Researcher: The target is a DUF721 domain-containing protein from the Bacteroidota/Chlorobiota group, possibly just one domain of it. The binder is a nanobody, and its site is a helical surface mixing aromatic, aliphatic and charged side chains.

The target sequence is: MPADGPRPLGEVLKEVIDELGVQEEVDEARVVETWASLAGEKINSVTESAWMKGSTLYVKITSAAWRQELHMNRRKWRDRLNGALEAELVDEIVFR

The starting nanobody is: EVQLVESGGGLVQAGGSLRLSCVASGITIDDLWMAWYRQPPGNERDWVATIGTTLIDYADSVKGRFTVSRDNAKNTLYLQMNSLEPEDTATYYCWDFDTDIWGQGTLVTVSS

The two are predicted to dock like this:
């Protein structure tokens, strides 16, 4: 089998950086999707949007009463979310 | 060792009323996020009502007819169901957020 010659370092670094970017986007999508599954229909019906910034999940809640209850329980929700993800992808959840 | 036990279900005619109870043991339910769900025959479990520290909310289909409450002295969660309709026929479950524990359920049958 002909062996591939050594690749320039710049090509290898670019491929690694591109893969890391795609993996981060996949992980962020997994987080948002898993949150929606855990939260259930009612919380989703009062959710305007959810997104990751860094390791923080932001969830915009249209009901002040639900936002307050979610906020008071945000650490339990975070732990349940990371449990469902089987990974510690989320350091905190912010309900706005 | 944490248990939730529902009771108060039964057969009632449309327009009637029932009060369900969920007695908790192994935890104190004061201010906890708890909820009622129901599973109609052959269908998925649907959310009915939530009670938390300050939050009380209901599914649209039961608003104005059902009232969730709790009695801390009896460590009991209640669901008062008025103006019952045949579509309310289901097994009713209580659920606790902190423990993710469900009761065994109590069957409510509403006849026309």
């Amino acid at each position: 089998m002909p062996a591939d010659g050594p690749r320039p370092l710049g090509e290898v670094l670019k491929e690694v950086i591109d893969e890391l970017g795609v993996q981060e986007e996949v992980d962020e999508a997994r987080v948002v999707e898993t949150w929606a599954s855990l939260a259930g229909e009612k919380i989703n019906s009062v959710t305007e949007s959810a997104w990751m910034k860094g390791s923080t999940l932001y969830v915009k809640i249209t009901s002040a009463a639900w936002r307050q209850e979610l906020h008071m329980n945000r650490r339990k929700w975070r732990d349940r979310l990371n449990g469902a993800l089987e990974a510690e992808l989320v350091d905190e959840i912010v309900f706005r | 060792e944490v248990q939730l036990v529902e009771s108060g279900g039964g057969l009632v005619q449309a327009g009637g009323s029932l009060r369900l109870s969920c007695v908790a043991s192994g935890i104190t339910i004061d201010d906890l996020w708890m909820a009622w769900y129901r599973q109609p025959p052959g269908n998925e479990r649907d959310w009915v009502a939530t009670i938390g520290t300050t939050l009380i909310d209901y599914a649209d289909s039961v608003k104005g007819r059902f009232t969730v409450s709790r009695d801390n002295a009896k460590n009991t969660l209640y669901l008062q169901m008025n103006s019952l309709e045949p579509e309310d026929t289901a097994t009713y479950y209580c659920w606790d957020f902190d423990t993710d524990i469900w009761g065994q359920g109590t069957l409510v049958t509403v006849s026309s």

Numbering runs sequentially along each chain, without an antibody scheme. How does the starting design sit?

Modeller: All structures and changes in binding here come from computation, not measurement. The binder's W33, in CDR1, lies against the target's I43, W66, E69, L70, N73 and W77. Framework W47 and the CDR2 residues T50, L55 and D57 gather around target W66, while T53 meets target E69 and M72. In CDR3, F97 and D98 reach the target's K76 region.

Researcher: The first candidate carries T50I, in CDR2. What happens?

Modeller: The modelled interface deteriorates sharply. Isoleucine touches the target's W66 as threonine does, but binder W47 loses that ring, L55 loses target A65, and F97 loses target N73. New hydrogen bonds from CDR2 to target E69 do not compensate. The larger side chain may crowd its neighbours.

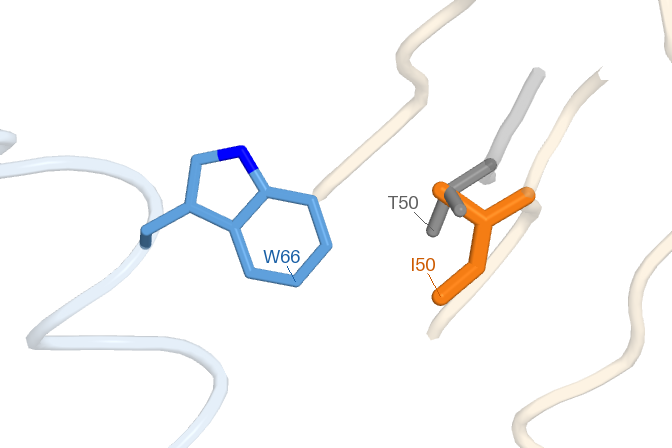
T50I beside target W66, with the old side chain in gray, the new one in orange and target residues in blue. Each close-up shows one of several predicted models, with close polar atoms joined by dashes; only those that persist from model to model count as bonds in the text.

Researcher: What about T50Y at the same position?

Modeller: Computed binding goes far down. Tyrosine also meets target W66, and CDR2 again gains hydrogen bonds to target E69. But W47 and L55 lose the same partners as before, and binder W33 leaves E69. Aliphatic or aromatic, extra bulk seems to fit poorly here.

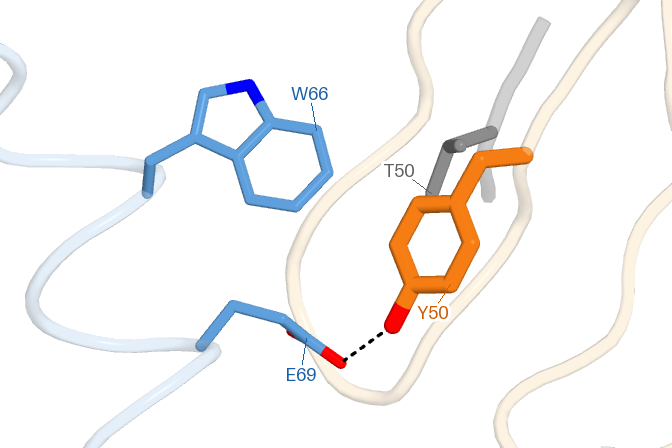
T50Y with target W66 and E69.

Researcher: How does F97Y, in CDR3, fare?

Modeller: It is predicted to be highly damaging. Phenylalanine lies against the target's N73, K76, W77 and R80. Tyrosine keeps W77 and the backbone hydrogen bond to R80, but trades the other packing for I43. Binder W47 also leaves target W66, and T53 leaves M72. Accommodating the hydroxyl may shift the binder, despite added hydrogen bonds to target E69.

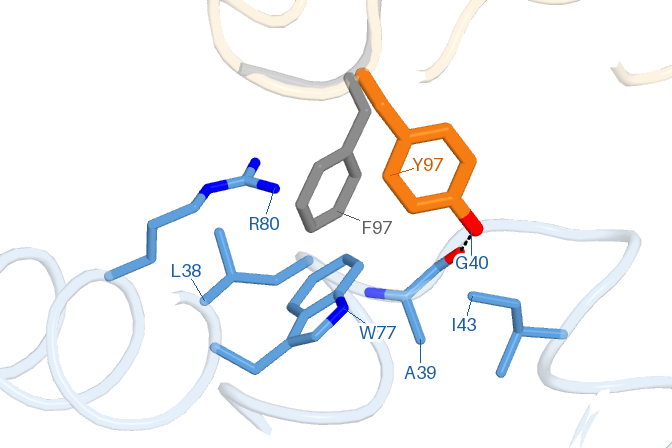
F97Y with target L38, A39, I43, W77 and R80, the old binder laid onto the new pose.

Researcher: D57E keeps the charge of this CDR2 residue. What is the effect?

Modeller: It is expected to reduce affinity greatly. Aspartate forms a salt bridge with the target's K42 and both touches and hydrogen-bonds to W66. With glutamate, one methylene longer, the binder has no reliable placement, so no new contacts can be described. Charge alone is apparently insufficient.

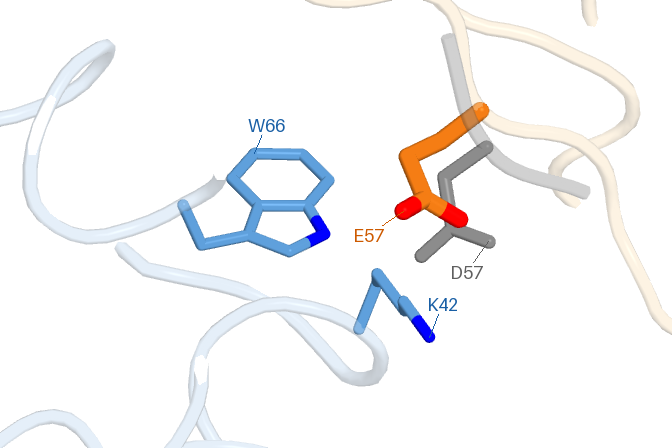
D57E with target K42 and W66.

Researcher: And L55W, also in CDR2?

Modeller: That swap is predicted to be strongly deleterious. Leucine nestles among the target's A65, W66 and E69, whereas tryptophan leaves the binding arrangement uncertain. A broad, rigid indole may not fit that space.

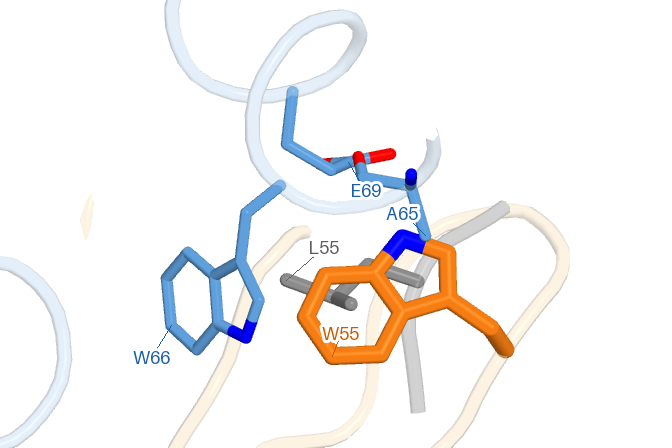
L55W with target A65, W66 and E69.

Researcher: What does D98Y do in CDR3?

Modeller: It is predicted to be neutral. Aspartate rests against the target's K76, while tyrosine hydrogen-bonds to it through the backbone, which needs no particular side chain. The negative charge seems dispensable. The starting design remains the best so far.

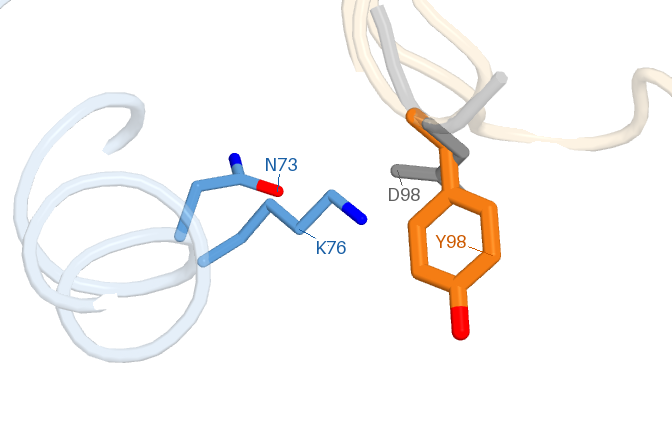
D98Y with target N73 and K76.

Researcher: This candidate combines W33M, T50A, D98L and D100M, spanning all three CDRs. How does it compare?

Modeller: The modelled interface improves, making this the best design so far. M33 keeps the target's W66, E69 and L70 but gives up I43, N73 and W77. A50 still touches W66. L98 exchanges the old K76 contact for a backbone hydrogen bond to R80. Where D100 only grazes R80, M100 lies against it and target L38.

Elsewhere, binder T54 and the L55 backbone gain hydrogen bonds to target E69, and T54 reaches M72. D57 loses its salt bridge, and F97 leaves target N73 and K76. Smaller residues near W66 and hydrophobic ones in CDR3 may let the surfaces settle together, but no single swap can be credited. All four carry forward.

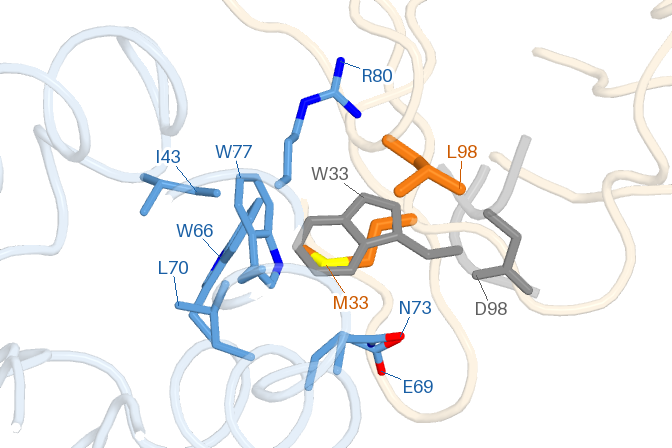
W33M and D98L with target I43, W66, E69, L70, N73, W77 and R80.

Researcher: On that new background, what comes of L55F?

Modeller: Computed binding drops steeply. Phenylalanine retains the target's A65 and W66 but loses both leucine's packing against E69 and its backbone hydrogen bond there. Binder W47 also leaves W66. T53 gains a hydrogen bond to E69 and D57 regains target K42, without rescuing the result. The ring probably displaces the loop.

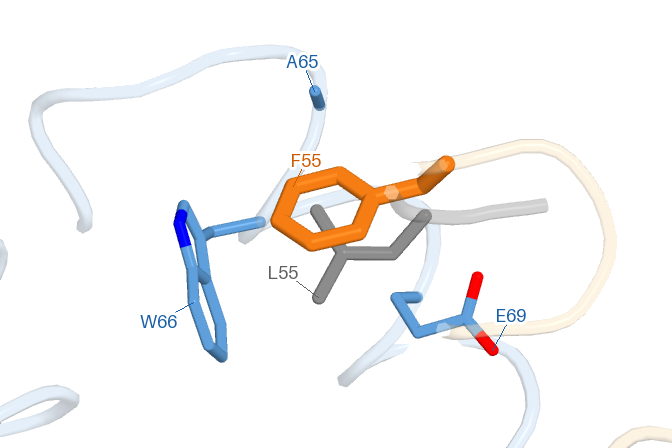
L55F with target A65, W66 and E69.

Researcher: What about D57L?

Modeller: It is predicted to be severely damaging, and no dependable complex emerges. Aspartate hydrogen-bonds to target W66 in the best design so far, which a leucine side chain cannot do. Together with the glutamate result, this suggests the position needs a short polar group.

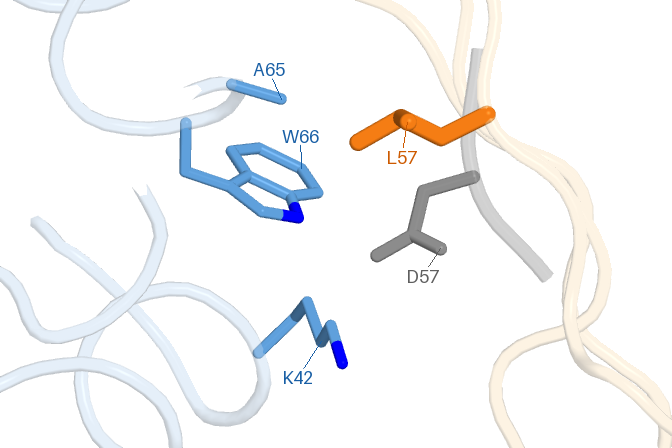
D57L with target K42, A65 and W66.

Researcher: How does T99N, in CDR3, turn out?

Modeller: It is expected to enhance affinity. Threonine hydrogen-bonds to the target's R80 through its backbone, whereas asparagine does so through its side chain. An amide oxygen is a good acceptor for arginine, which may explain the gain. N99 joins the best design so far.

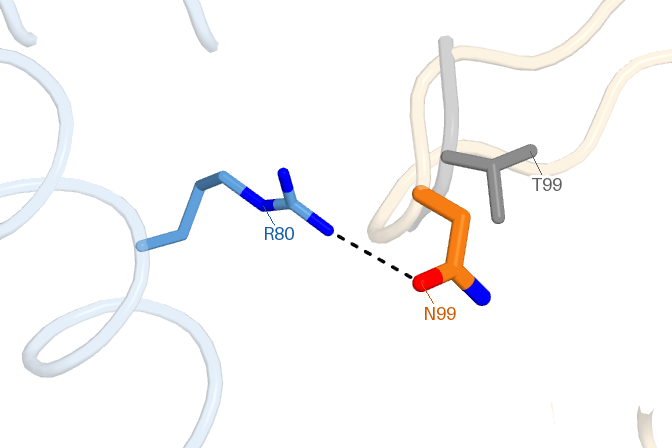
T99N with target R80.

Researcher: Back in CDR2, what does T53E do?

Modeller: The swap is predicted to be tolerated, with no real gain. Like threonine, glutamate touches target M72 and hydrogen-bonds to E69 through its backbone. That bond leaves the side chain free, perhaps letting the two acids avoid each other.

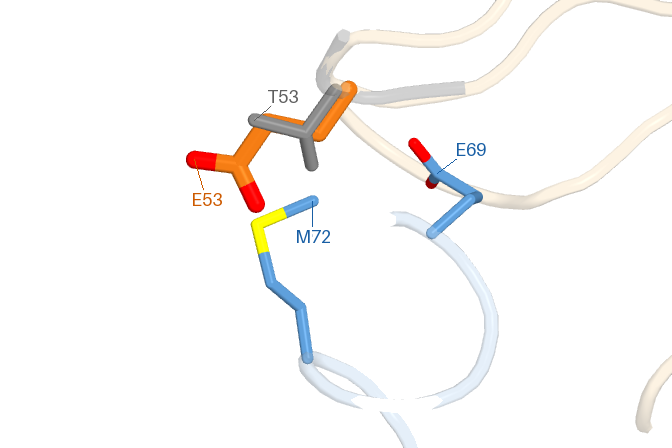
T53E with target E69 and M72.

Researcher: And a hydrophobic residue there, T53L?

Modeller: Computed binding stays about level. Leucine preserves the backbone bond to target E69 and the contact with M72. A greasier partner for that methionine brings no evident benefit.

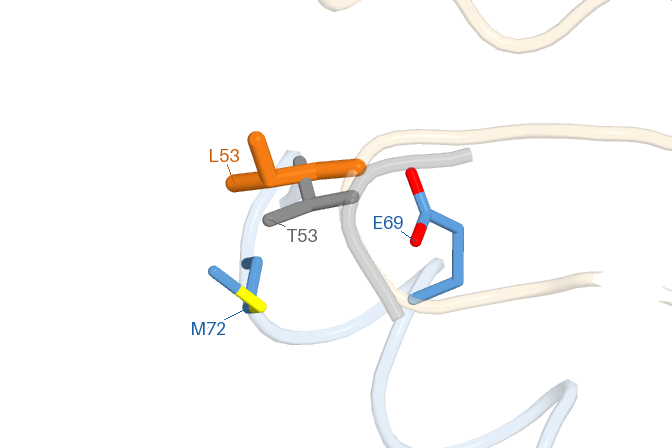
T53L with target E69 and M72.

Researcher: What if the side chain shrinks, with T53S?

Modeller: The modelled interface is about as good as before. Serine keeps the backbone bond and adds a side-chain hydrogen bond to target E69, but no longer touches M72. Those changes may cancel. T53 stays in the best design so far.

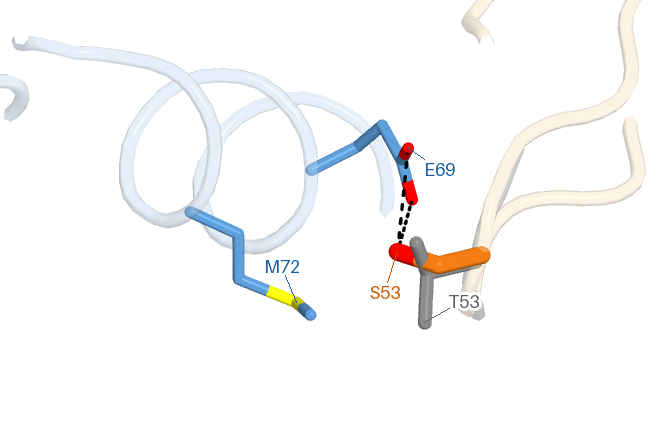
T53S with target E69 and M72.

Researcher: How does a candidate with T53Q, L55P, D57A and F97L perform?

Modeller: It is expected to reduce affinity drastically, and its position on the target is unresolved. Proline removes the backbone NH at 55, beside target E69. Alanine cannot make D57's hydrogen bond to target W66. Leucine replaces the F97 ring, which by now lies against target I43, W66 and W77. Any of these could hurt, and glutamine's effect beside target M72 cannot be separated from theirs.

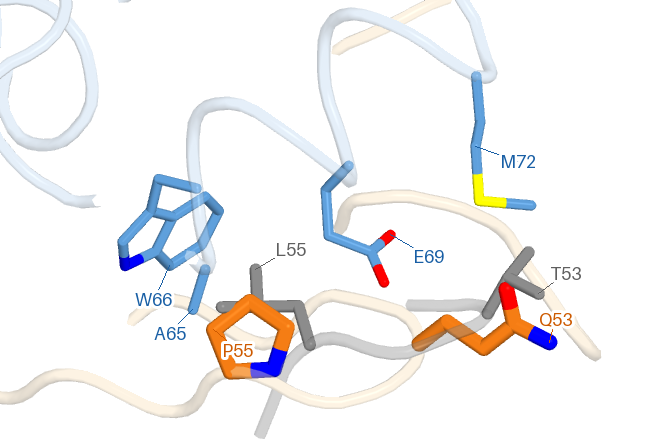
L55P and T53Q with target A65, W66, E69 and M72.

Researcher: What about G52E, T54Q, L55W and L98N together?

Modeller: The modelled interface deteriorates badly, leaving no trustworthy arrangement. G52 only brushes target E69, so glutamate could bring like charges together. Glutamine alters T54, which hydrogen-bonds to E69 and touches M72. Asparagine makes position 98 polar, where leucine now lies against target N73, K76 and W77. L55W is damaging alone in the starting design's predictions and might suffice here, though the blame cannot be divided.

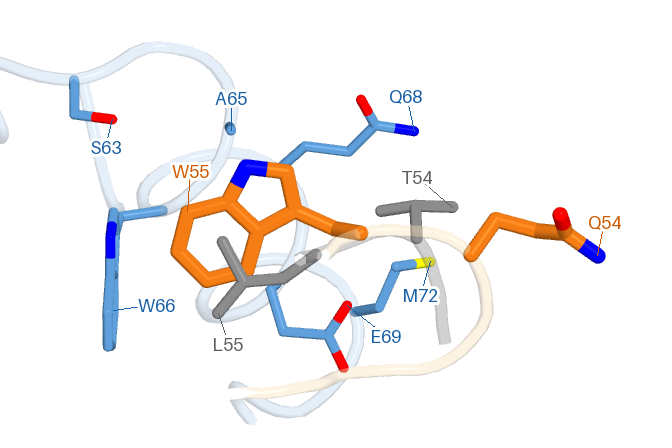
L55W and T54Q with target A65, W66, Q68, E69 and M72, the variant laid onto the earlier design's pose.

Researcher: And the combination of G52L, T53I, L55M and L98P?

Modeller: That is predicted to be highly deleterious, with the binder's placement again in doubt. Three swaps reshape the CDR2 stretch facing target E69, including one that adds bulk at a glycine. Proline restricts the CDR3 backbone where L98 hydrogen-bonds to target R80. Distortion of either loop is plausible, but neither is tested separately.

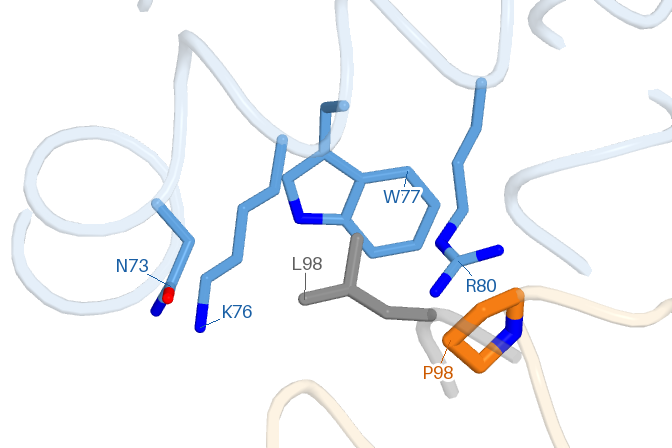
L98P with target N73, K76, W77 and R80.

Researcher: What does L55Y do by itself?

Modeller: Computed binding goes down heavily. Leucine's fit against target A65, W66 and E69 gives way to a complex too uncertain to interpret. Tyrosine thus joins phenylalanine and tryptophan in suggesting that this spot cannot accommodate an aromatic ring.

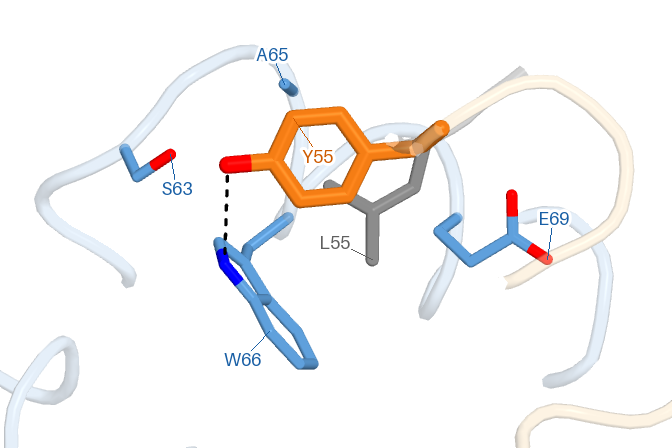
L55Y with target S63, A65, W66 and E69.

Researcher: How about W95Y, at the base of CDR3?

Modeller: It is predicted to be advantageous, and Y95 is kept. Neither residue touches the target consistently, so the contacts do not explain the gain. The smaller ring might influence how the loop sits, but that is conjecture.

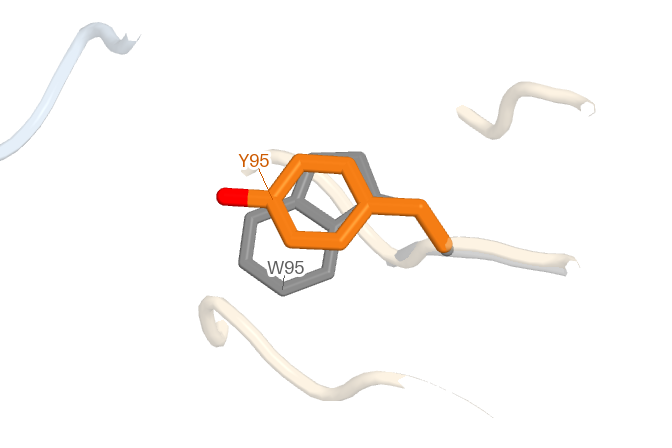
W95Y, with no target residue close enough to be drawn.

Researcher: Which design is best overall?

Modeller: The one carrying W33M, T50A, W95Y, D98L, T99N and D100M. Its predicted binding is far better than the starting design's, and its interface is modelled with confidence.

Its sequence is: EVQLVESGGGLVQAGGSLRLSCVASGITIDDLMMAWYRQPPGNERDWVAAIGTTLIDYADSVKGRFTVSRDNAKNTLYLQMNSLEPEDTATYYCYDFLNMIWGQGTLVTVSS

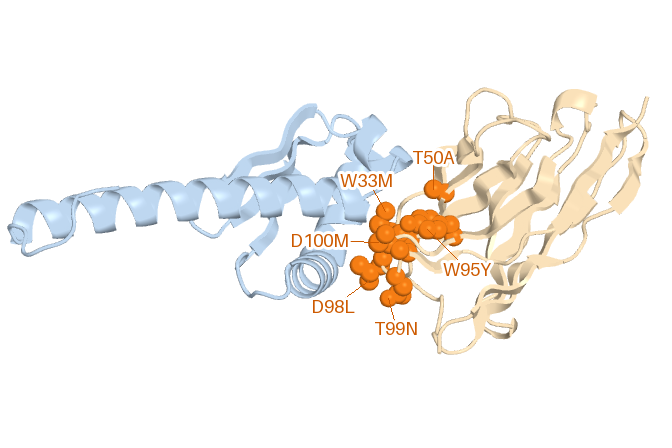
The final complex, with the target in pale blue, the binder in pale orange and side chains that differ from the start as orange spheres.

Researcher: So what does this target want from a binder?

Modeller: The predictions favor a close fit around target W66, supplied by binder M33, W47, A50, L55, D57 and F97. They favor a small residue at 50, leucine at 55, and aspartate at 57, whose hydrogen bond to W66 persists while its salt bridge proves dispensable. Binder positions 53 to 55 hold target E69 through hydrogen bonds, largely from the backbone, and 53 accepts varied side chains. Those bonds alone are insufficient, since several appear in poorer candidates too.

In CDR3, the predictions favor phenylalanine at 97 against target I43 and W77, asparagine at 99 and tyrosine at 95. Hydrophobic L98 and M100 meet target W77 and L38 respectively, though their benefit is seen only in combination with the swaps at 33 and 50. The changes to avoid are bulk at 50, aromatic rings at 55, a longer or nonpolar side chain at 57, and tyrosine at 97.